Mutating an antibody against a DUF2703 domain-containing protein

A methionine at the very start of the target chain reaches between the antibody's heavy chain (HC) and light chain (LC). The target is a DUF2703 domain-containing protein, and the binder is an Fv fragment. Nothing here is measured in the laboratory: structures and binding effects alike are computed predictions.

Target sequence: MIPKIRRLEIEWKHFAVGDATCERCGQTGEALRAAVGELREEFFSLGVKINLTETLLDKTRIAESNEVRMNGVLLDKLLSASVVSTDCPSCGELAGESTCCRAIGIGDKIFEDLPVELIKAAAYRALGVESR

Starting design: VH: QVQLVQSGAEVKKPGSSVKVSCKASGYSSDLPTIHWVRQAPGQGLEWMGEINSQDDKTDYNQRFKGRVTITADESTSTAYMELSSLRSEDTAVYYCARDGIILGKIKVIWGQGTLVTVSS VL: DIVMTQTPLSLSVTPGQPASISCRSSQSVVDSDGDNYLHWYLQKPGQSPQLLIYEASRRVSGVPDRFSGSGSGTDFTLKISRVEAEDVGVYYCMQSLQSPLTFGQGTKLEIK

A model of the two together, with the target as the first chain:
């Protein structure tokens, strides 16, 4: 029934040391905040609530870094994307060791950070939005 | 265009089971949540449960005490509701419903209903 | 379970006159953000239910503005400012704040 899809709860988990985070997480964070702003504006008149929760991870959980969930569902599942691991020098510098980080693959493209367009596409799937 | 089409009417004996299908087409095929609601003859609406097709999480009305199983098959855009240990009180029209934001508007799409008659 | 109680259960109205249907919940249907998880459905004769109003007062696109919803917490009202023949059917309130989702008993609207 309609009221169950009137919330979009976005959880973003990422590695950080103090106030510092890796380059791909910084880019994703900027894109998430931009996407949330655009989504709030788009759905304001319908009463849809959009919330972003940031969860900081220590280096023991780097494999989960940059995971995004929407209403409990992984963004990669919402987009039917693959998960790959790519070399992550900026996380390696923060962690003090050679490090690979989470990225997503769609077709032939690899996304080490999430652009606004992919975040919005996942949000539309989670909300059951049809715009075509 | 945007439709939920349910399987046809059924006549069942007490103690048996029924499985009703609900096939989505058009915009409705991408909607994540599928609800099942029944209506006994001349009576009101009763929510039976739901499934989120994106993670297969279900939520059931405990009034049915495990007699209801709701499933979804993404490959065919079809949801199913199975009700076991049928009683005469289960005679009702069974509806599926899905909701979403279609072309910028809140919509709830209902199937046409499936009459299930339970009699000896 | 949250019990939804509608009054009246039957209503006979002269065309062009107003109608009012009350829905009371056994406990609050307001979430922590202040939103009322209370909705109104119409089931016309021989048809599936259709959503008219969500969150107590928000009209679904295509629903005439003679339909309005109000109320908060446990006490809600659906009003039809000028009843038309096409408005006949059974009106249900429904709460979606907590599982199980529950409907009122229904209010049958007839033209006299």
């Amino acid at each position: 029934m309609i009221p169950k899809i009137r919330r979009l709860e976005i959880e973003w988990k990422h590695f950080a040391v103090g106030d510092a985070t890796c380059e791909r997480c910084g880019q994703t964070g900027e894109a998430l905040r931009a996407a949330v702003g655009e989504l709030r504006e788009e759905f304001f008149s319908l009463g849809v609530k959009i919330n972003l929760t940031e969860t900081l991870l220590d280096k023991t959980r780097i494999a989960e870094s940059n995971e995004v969930r929407m209403n409990g569902v992984l963004l990669d599942k919402l987009l039917s994307a693959s998960v790959v691991s790519t070399d992550c020098p900026s996380c390696g510098e923060l962690a003090g060791e050679s490090t690979c980080c989470r990225a997503i693959g769609i077709g032939d493209k690899i996304f080490e950070d999430l652009p606004v367009e992919l975040i919005k596409a996942a949000a539309y799937r989670a909300l059951g939005v049809e715009s075509r | 265009q945007v439709q939920l089409v349910q399987s046809g009417a059924e006549v069942k004996k007490p103690g048996s089971s029924v499985k009703v299908s609900c096939k989505a087409s058009g915009y409705s095929s991408d909607l994540p949540t599928i609800h099942w609601v029944r209506q006994a003859p001349g009576q009101g609406l009763e929510w039976m449960g739901e499934i989120n097709s994106q993670d297969d999480k279900t939520d059931y009305n405990q009034r049915f005490k495990g007699r209801v199983t709701i499933t979804a098959d993404e490959s065919t855009s079809t949801a199913y509701m199975e009700l076991s240990s049928l009683r005469s009180e289960d005679t009702a029209v069974y509806y599926c419903a899905r909701d979403g934001i279609i072309l910028g508007k809140i919509k709830v799409i209902w199937g046409q209903g499936t009459l299930v008659t339970v009699s000896s | 379970d949250i019990v939804m109680t509608q009054t009246p259960l039957s209503l006979s109205v002269t065309p062009g006159q107003p109608a009012s249907i009350s829905c009371r919940s056994s406990q609050s249907v307001v979430d922590s953000d202040g939103d009322n998880y209370l909705h109104w459905y119409l089931q016309k004769p021989g048809q599936s239910p259709q959503l008219l109003i969500y969150e107590a007062s928000r009209r679904v696109s295509g629903v005439p503005d003679r339909f309005s919803g109000s109320g908060s917490g446990t006490d809600f009202t659906l009003k039809i400012s000028r009843v038309e023949a096409e408005d006949v059917g059974v009106y249900y309130c429904m709460q979606s704040l907590q599982s199980p989702l529950t409907f009122g008993q229904g209010t049958k609207l007839e033209i006299k």

Numbering runs sequentially along each chain. Antibody residues carry HC or LC, and residues without a prefix belong to the target.

In the starting model, M1 lies against HC H35, HC D99, HC W110, LC M94 and LC L101. Acidic LC side chains pair with R6, R7 and K49, while CDR-H3 forms backbone hydrogen bonds with G128 and E130 near the target's other end. Each trial is made from, and compared with, the working design, the best one so far.

Trial 1 makes HC D56G in CDR-H2, and it is predicted to be harmless. Neither aspartate nor glycine holds a steady contact with the target, which probably explains why removing a charged side chain matters so little. With no gain, the mutation is not kept.

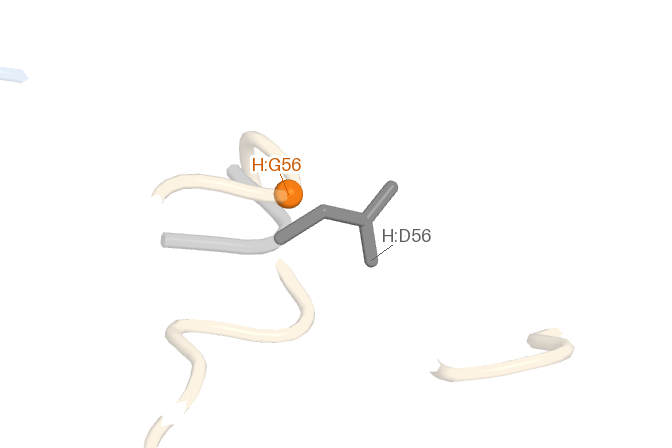
HC D56G has no target residue near enough to draw; close-ups show the old side chain in gray, the new one in orange and target residues in blue. Throughout, dashed lines are the polar contacts of just the one model drawn; some don't hold up in repeat predictions, and the text doesn't count them.

Trial 2 combines HC D99L with LC L101Q, a pair predicted to be very harmful. In the working design, HC D99 of CDR-H3 hydrogen-bonds to the backbone of M1 and I2 and also touches I5, while LC L101 of CDR-L3 rests against M1. The variant cannot be placed reliably on the target, so its contacts are unknown. Leucine cannot reproduce a carboxylate's hydrogen bonds, and glutamine is a more polar neighbor for methionine, so either could contribute.

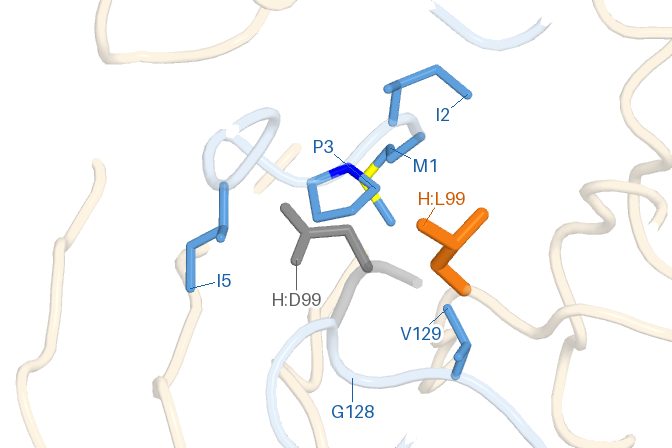
HC D99L with target M1, I2, P3, I5, G128 and V129.

In trial 3, HC D99L/V108I is predicted to be strongly harmful. HC V108, also in CDR-H3, lies against I2, and isoleucine enlarges it only a little. Again no dependable bound arrangement emerges. The shared loss of aspartate is the natural suspect, although neither trial tests it alone.

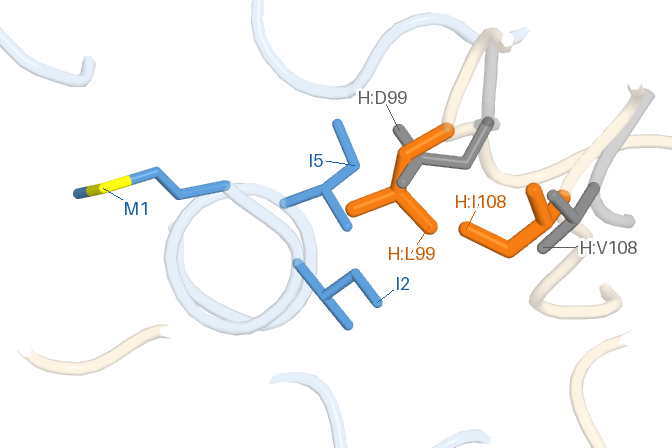
HC D99L/V108I beside target M1, I2 and I5.

Trial 4 moves to CDR-H1 with HC L31T/P32E, which is predicted to be very harmful. Both original residues sit against G128, and the variant's placement is uncertain. Glycine lets nonpolar groups approach the target backbone closely, and polar replacements may suit that spot poorly. Losing proline could also loosen the loop, but the two mutations cannot be judged separately.

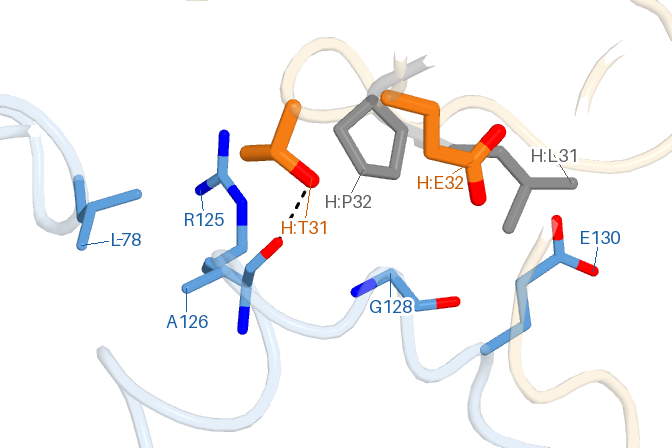
HC L31T/P32E near target L78, R125, A126, G128 and E130.

Trial 5 introduces HC L31Q/D99H/I102R, and the combination is predicted to be severely harmful. It alters the neighbors of G128, the N-terminal segment and E130, respectively, and yields no trustworthy complex. Arginine near E130 might look attractive, but there is no evidence that a salt bridge forms. The starting sequence remains the working design.

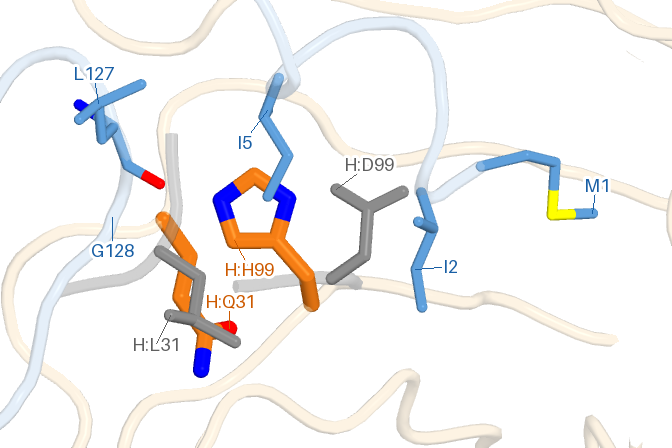
HC L31Q/D99H, with the variant laid onto the earlier design's pose, near target M1, I2, I5, L127 and G128.

Trial 6 makes LC Y37I in CDR-L1, and it is predicted to be helpful. The tyrosine only grazes R7, and the isoleucine has no persistent target contact, so direct contacts do not explain the gain. A smaller side chain may let the surroundings settle differently. The mutation joins the working design, in which HC D99 now hydrogen-bonds to the backbone of K4 and I5.

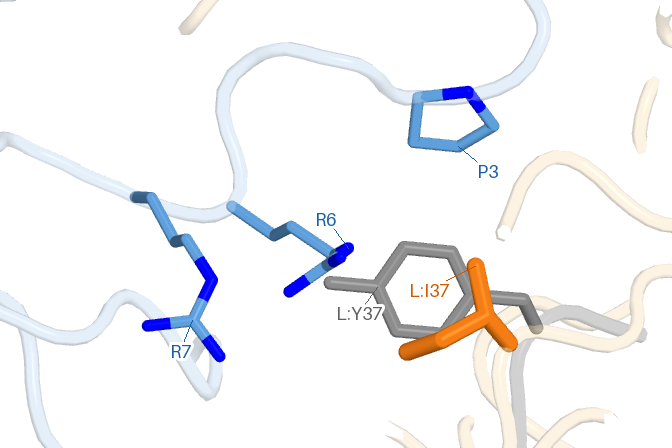
LC Y37I with target P3, R6 and R7.

In trial 7, HC D99I alone is predicted to be very harmful. The aspartate lies against I5 as well as bonding to the target backbone, whereas the isoleucine variant finds no reliable position. This time the effect belongs to a single mutation. A likely reason is that backbone NH groups of the N-terminal segment need an acceptor, which a hydrocarbon side chain cannot supply.

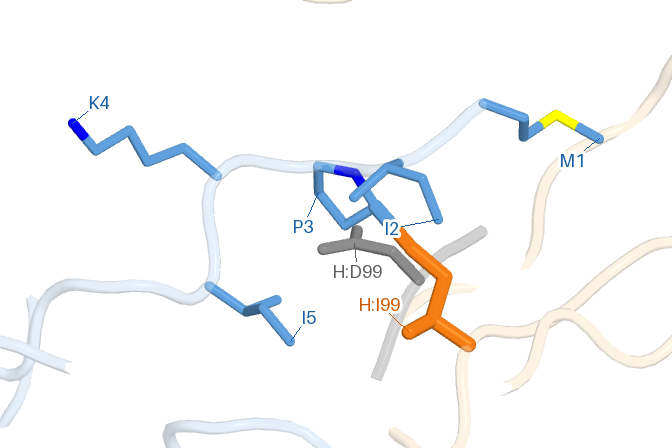
HC D99I beside target residues M1 through I5.

Trial 8 joins HC D55V/D99N to LC I37E, a set predicted to be strongly harmful. Beforehand, HC D55 of CDR-H2 touches V73, HC D99 holds the backbone of K4 and I5, and LC I37 has no steady partner. The new contacts cannot be read with confidence. Asparagine resembles aspartate in size but is neutral, hinting that the charge matters, though the accompanying mutations could also be responsible.

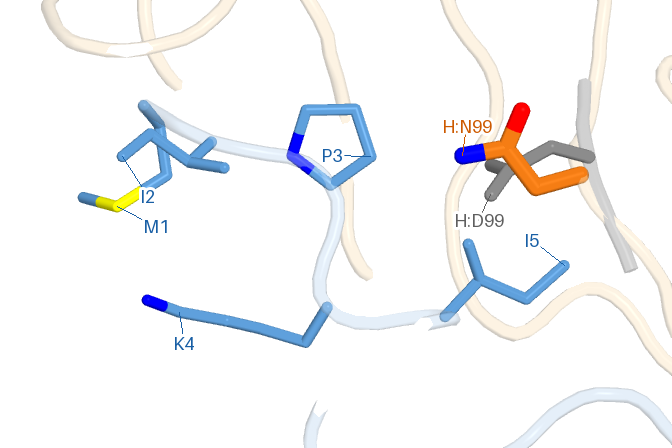
HC D99N beside target residues M1 through I5.

For trial 9, the mutations are HC L31R/D99L and LC Y54I, and together they are predicted to be very harmful. The antibody shifts on the target. HC R31 lacks the old contact with G128, and HC L99 meets V129 instead of K4 and I5. In the framework, LC Y54 touches P3 and hydrogen-bonds to the L46 backbone, whereas its replacement simply leans on L46.

Salt bridges appear from HC D30 to R125 and from HC D59 to K4, but HC Q54 loses its hydrogen bonds and HC D55 leaves V73. The new charge pairs apparently do not repay these losses, and the working design stays unchanged.

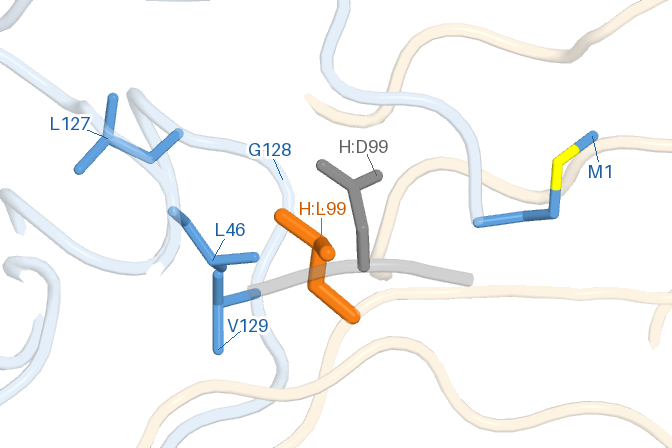
HC D99L, with the old binder laid onto the new pose, near target M1, L46, L127, G128 and V129.

Trial 10 brings in HC Q54F/D56G with LC R58F, and this set is predicted to be helpful. In CDR-H2, HC Q54 touches V73 and L78 and makes hydrogen bonds with K77 and R125. Phenylalanine instead rests against L78 and R125, where leucine and the long arginine side chain offer plausible surfaces for a ring. In CDR-L2, LC R58F trades a hydrogen bond to the S45 backbone for contact with R6, and removes a positive charge near that arginine.

Elsewhere, HC V2 and HC Y27 gain contacts around E130 and S131, while LC Y54 loses its bond to L46. HC D56G still has no steady contact and is neutral in trial 1, which points toward one or both phenylalanines. All three mutations are carried forward.

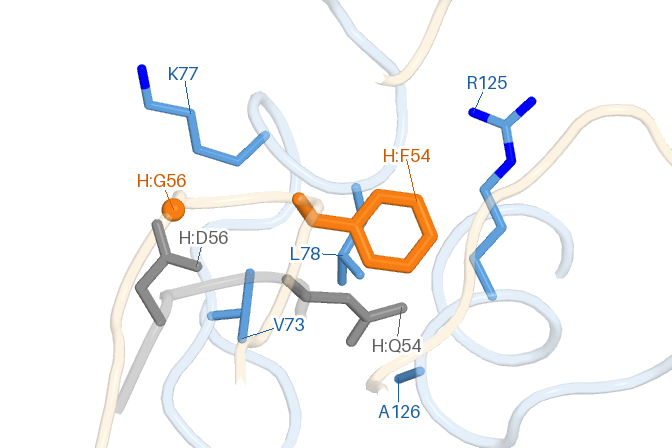
HC Q54F/D56G with target V73, K77, L78, R125 and A126.

Trial 11 pairs HC K105E with LC V30E, and the result is predicted to be helpful. HC position 105 in CDR-H3 only brushes L46 with either side chain, and LC position 30 in CDR-L1 has no lasting contact before or after. The contacts therefore offer no explanation. Both mutations make the antibody more negative, which may suit a site rich in arginine and lysine through longer-range attraction. Both enter the working design.

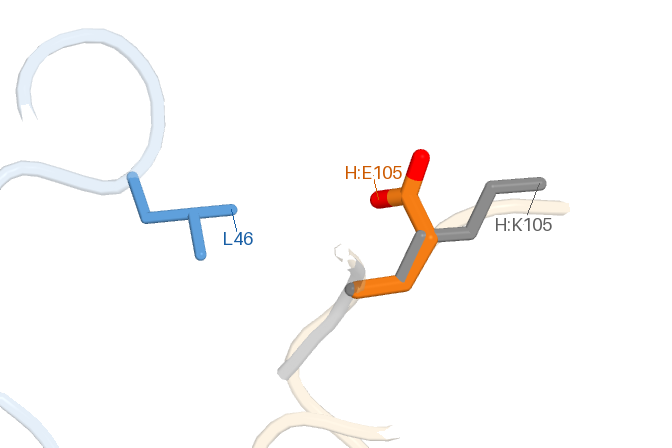
HC K105E near target L46.

In trial 12, HC I102L with LC F58L is predicted to be very harmful. HC L102 in CDR-H3 still touches E130, but LC L58 scarcely reaches R6. HC Y27 also loses its packing and backbone hydrogen bond with E130, although HC P32 gains contact with G128. Losing the ring beside R6, or changing the branching beside E130, could each matter, even though both swaps keep a hydrophobic residue. Neither is kept.

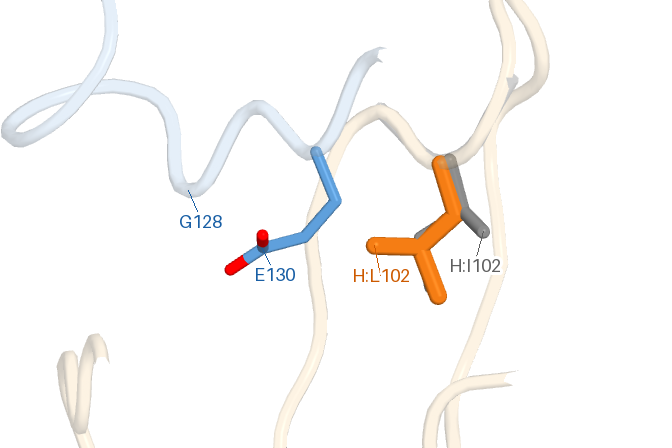
HC I102L with target G128 and E130.

Trial 13 makes HC A97Y at the base of CDR-H3, which is predicted to be harmless. Alanine has only a glancing contact with M1, and tyrosine has no steady one. HC H35 loses touch with M1, as do HC D99 and HC V108 with I2. The contacts do not show why these losses cost so little. The working design retains alanine.

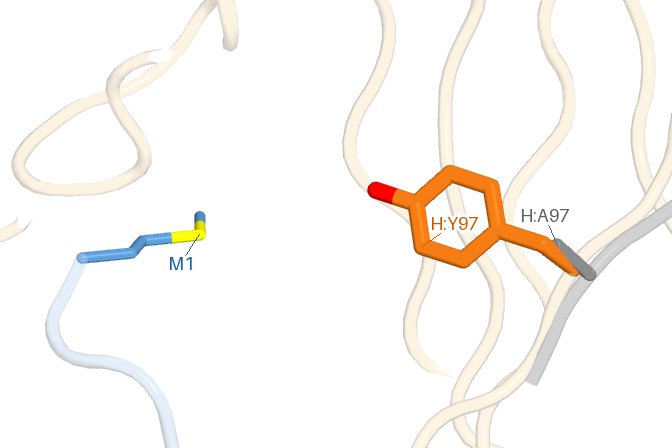
HC A97Y near target M1.

In trial 14, LC L101Y is predicted to be harmless. Leucine lies against M1, whereas tyrosine just skims P3. This particular methionine contact thus seems dispensable, at least with tyrosine as the replacement. The mutation brings no advantage and is left out.

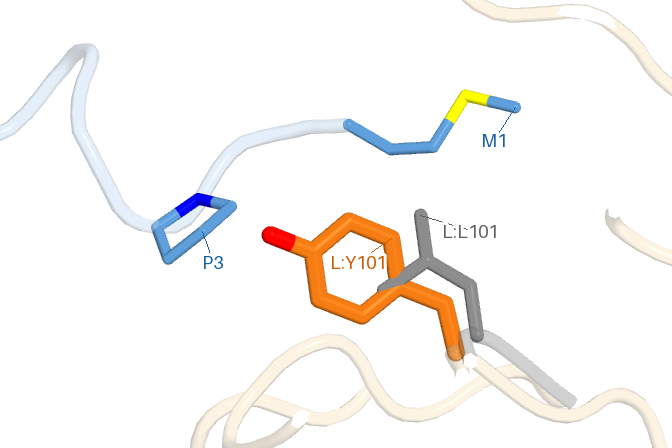
LC L101Y with target M1 and P3.

The best design overall is the one from trial 11, carrying HC Q54F/D56G/K105E and LC V30E/Y37I/R58F. It is predicted to be a large improvement on the start, and its interface is modelled with confidence.

Final design: VH: QVQLVQSGAEVKKPGSSVKVSCKASGYSSDLPTIHWVRQAPGQGLEWMGEINSFDGKTDYNQRFKGRVTITADESTSTAYMELSSLRSEDTAVYYCARDGIILGEIKVIWGQGTLVTVSS VL: DIVMTQTPLSLSVTPGQPASISCRSSQSVEDSDGDNILHWYLQKPGQSPQLLIYEASFRVSGVPDRFSGSGSGTDFTLKISRVEAEDVGVYYCMQSLQSPLTFGQGTKLEIK

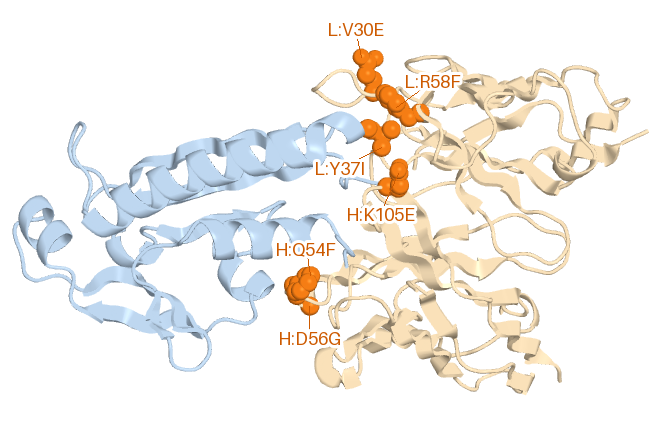
The final complex, with the target in pale blue, the binder in pale orange and side chains that differ from the start as orange spheres.

The predictions favor a binder that holds both ends of this target. At the N-terminus, they favor largely hydrophobic surroundings for M1 and I2, and aspartate at HC 99, although its modelled hydrogen bonds vary and are absent from the final complex. Near the C-terminus, HC I101 and HC L103 pair with the target backbone, and HC I101 fits against F43, L46, L127 and V129. Neither position is tested by mutation.

Around these anchors, the predictions favor phenylalanines at HC 54 and LC 58, taken together, isoleucine over tyrosine at LC 37, and the pair of glutamates at HC 105 and LC 30. The untested acids LC D31, LC D33, LC D35 and LC E55 complement R6, R7 and K49. The changes to avoid are replacing HC D99, making the polar pair HC L31T/P32E, and combining HC I102L with LC F58L, all of which accompany large predicted losses.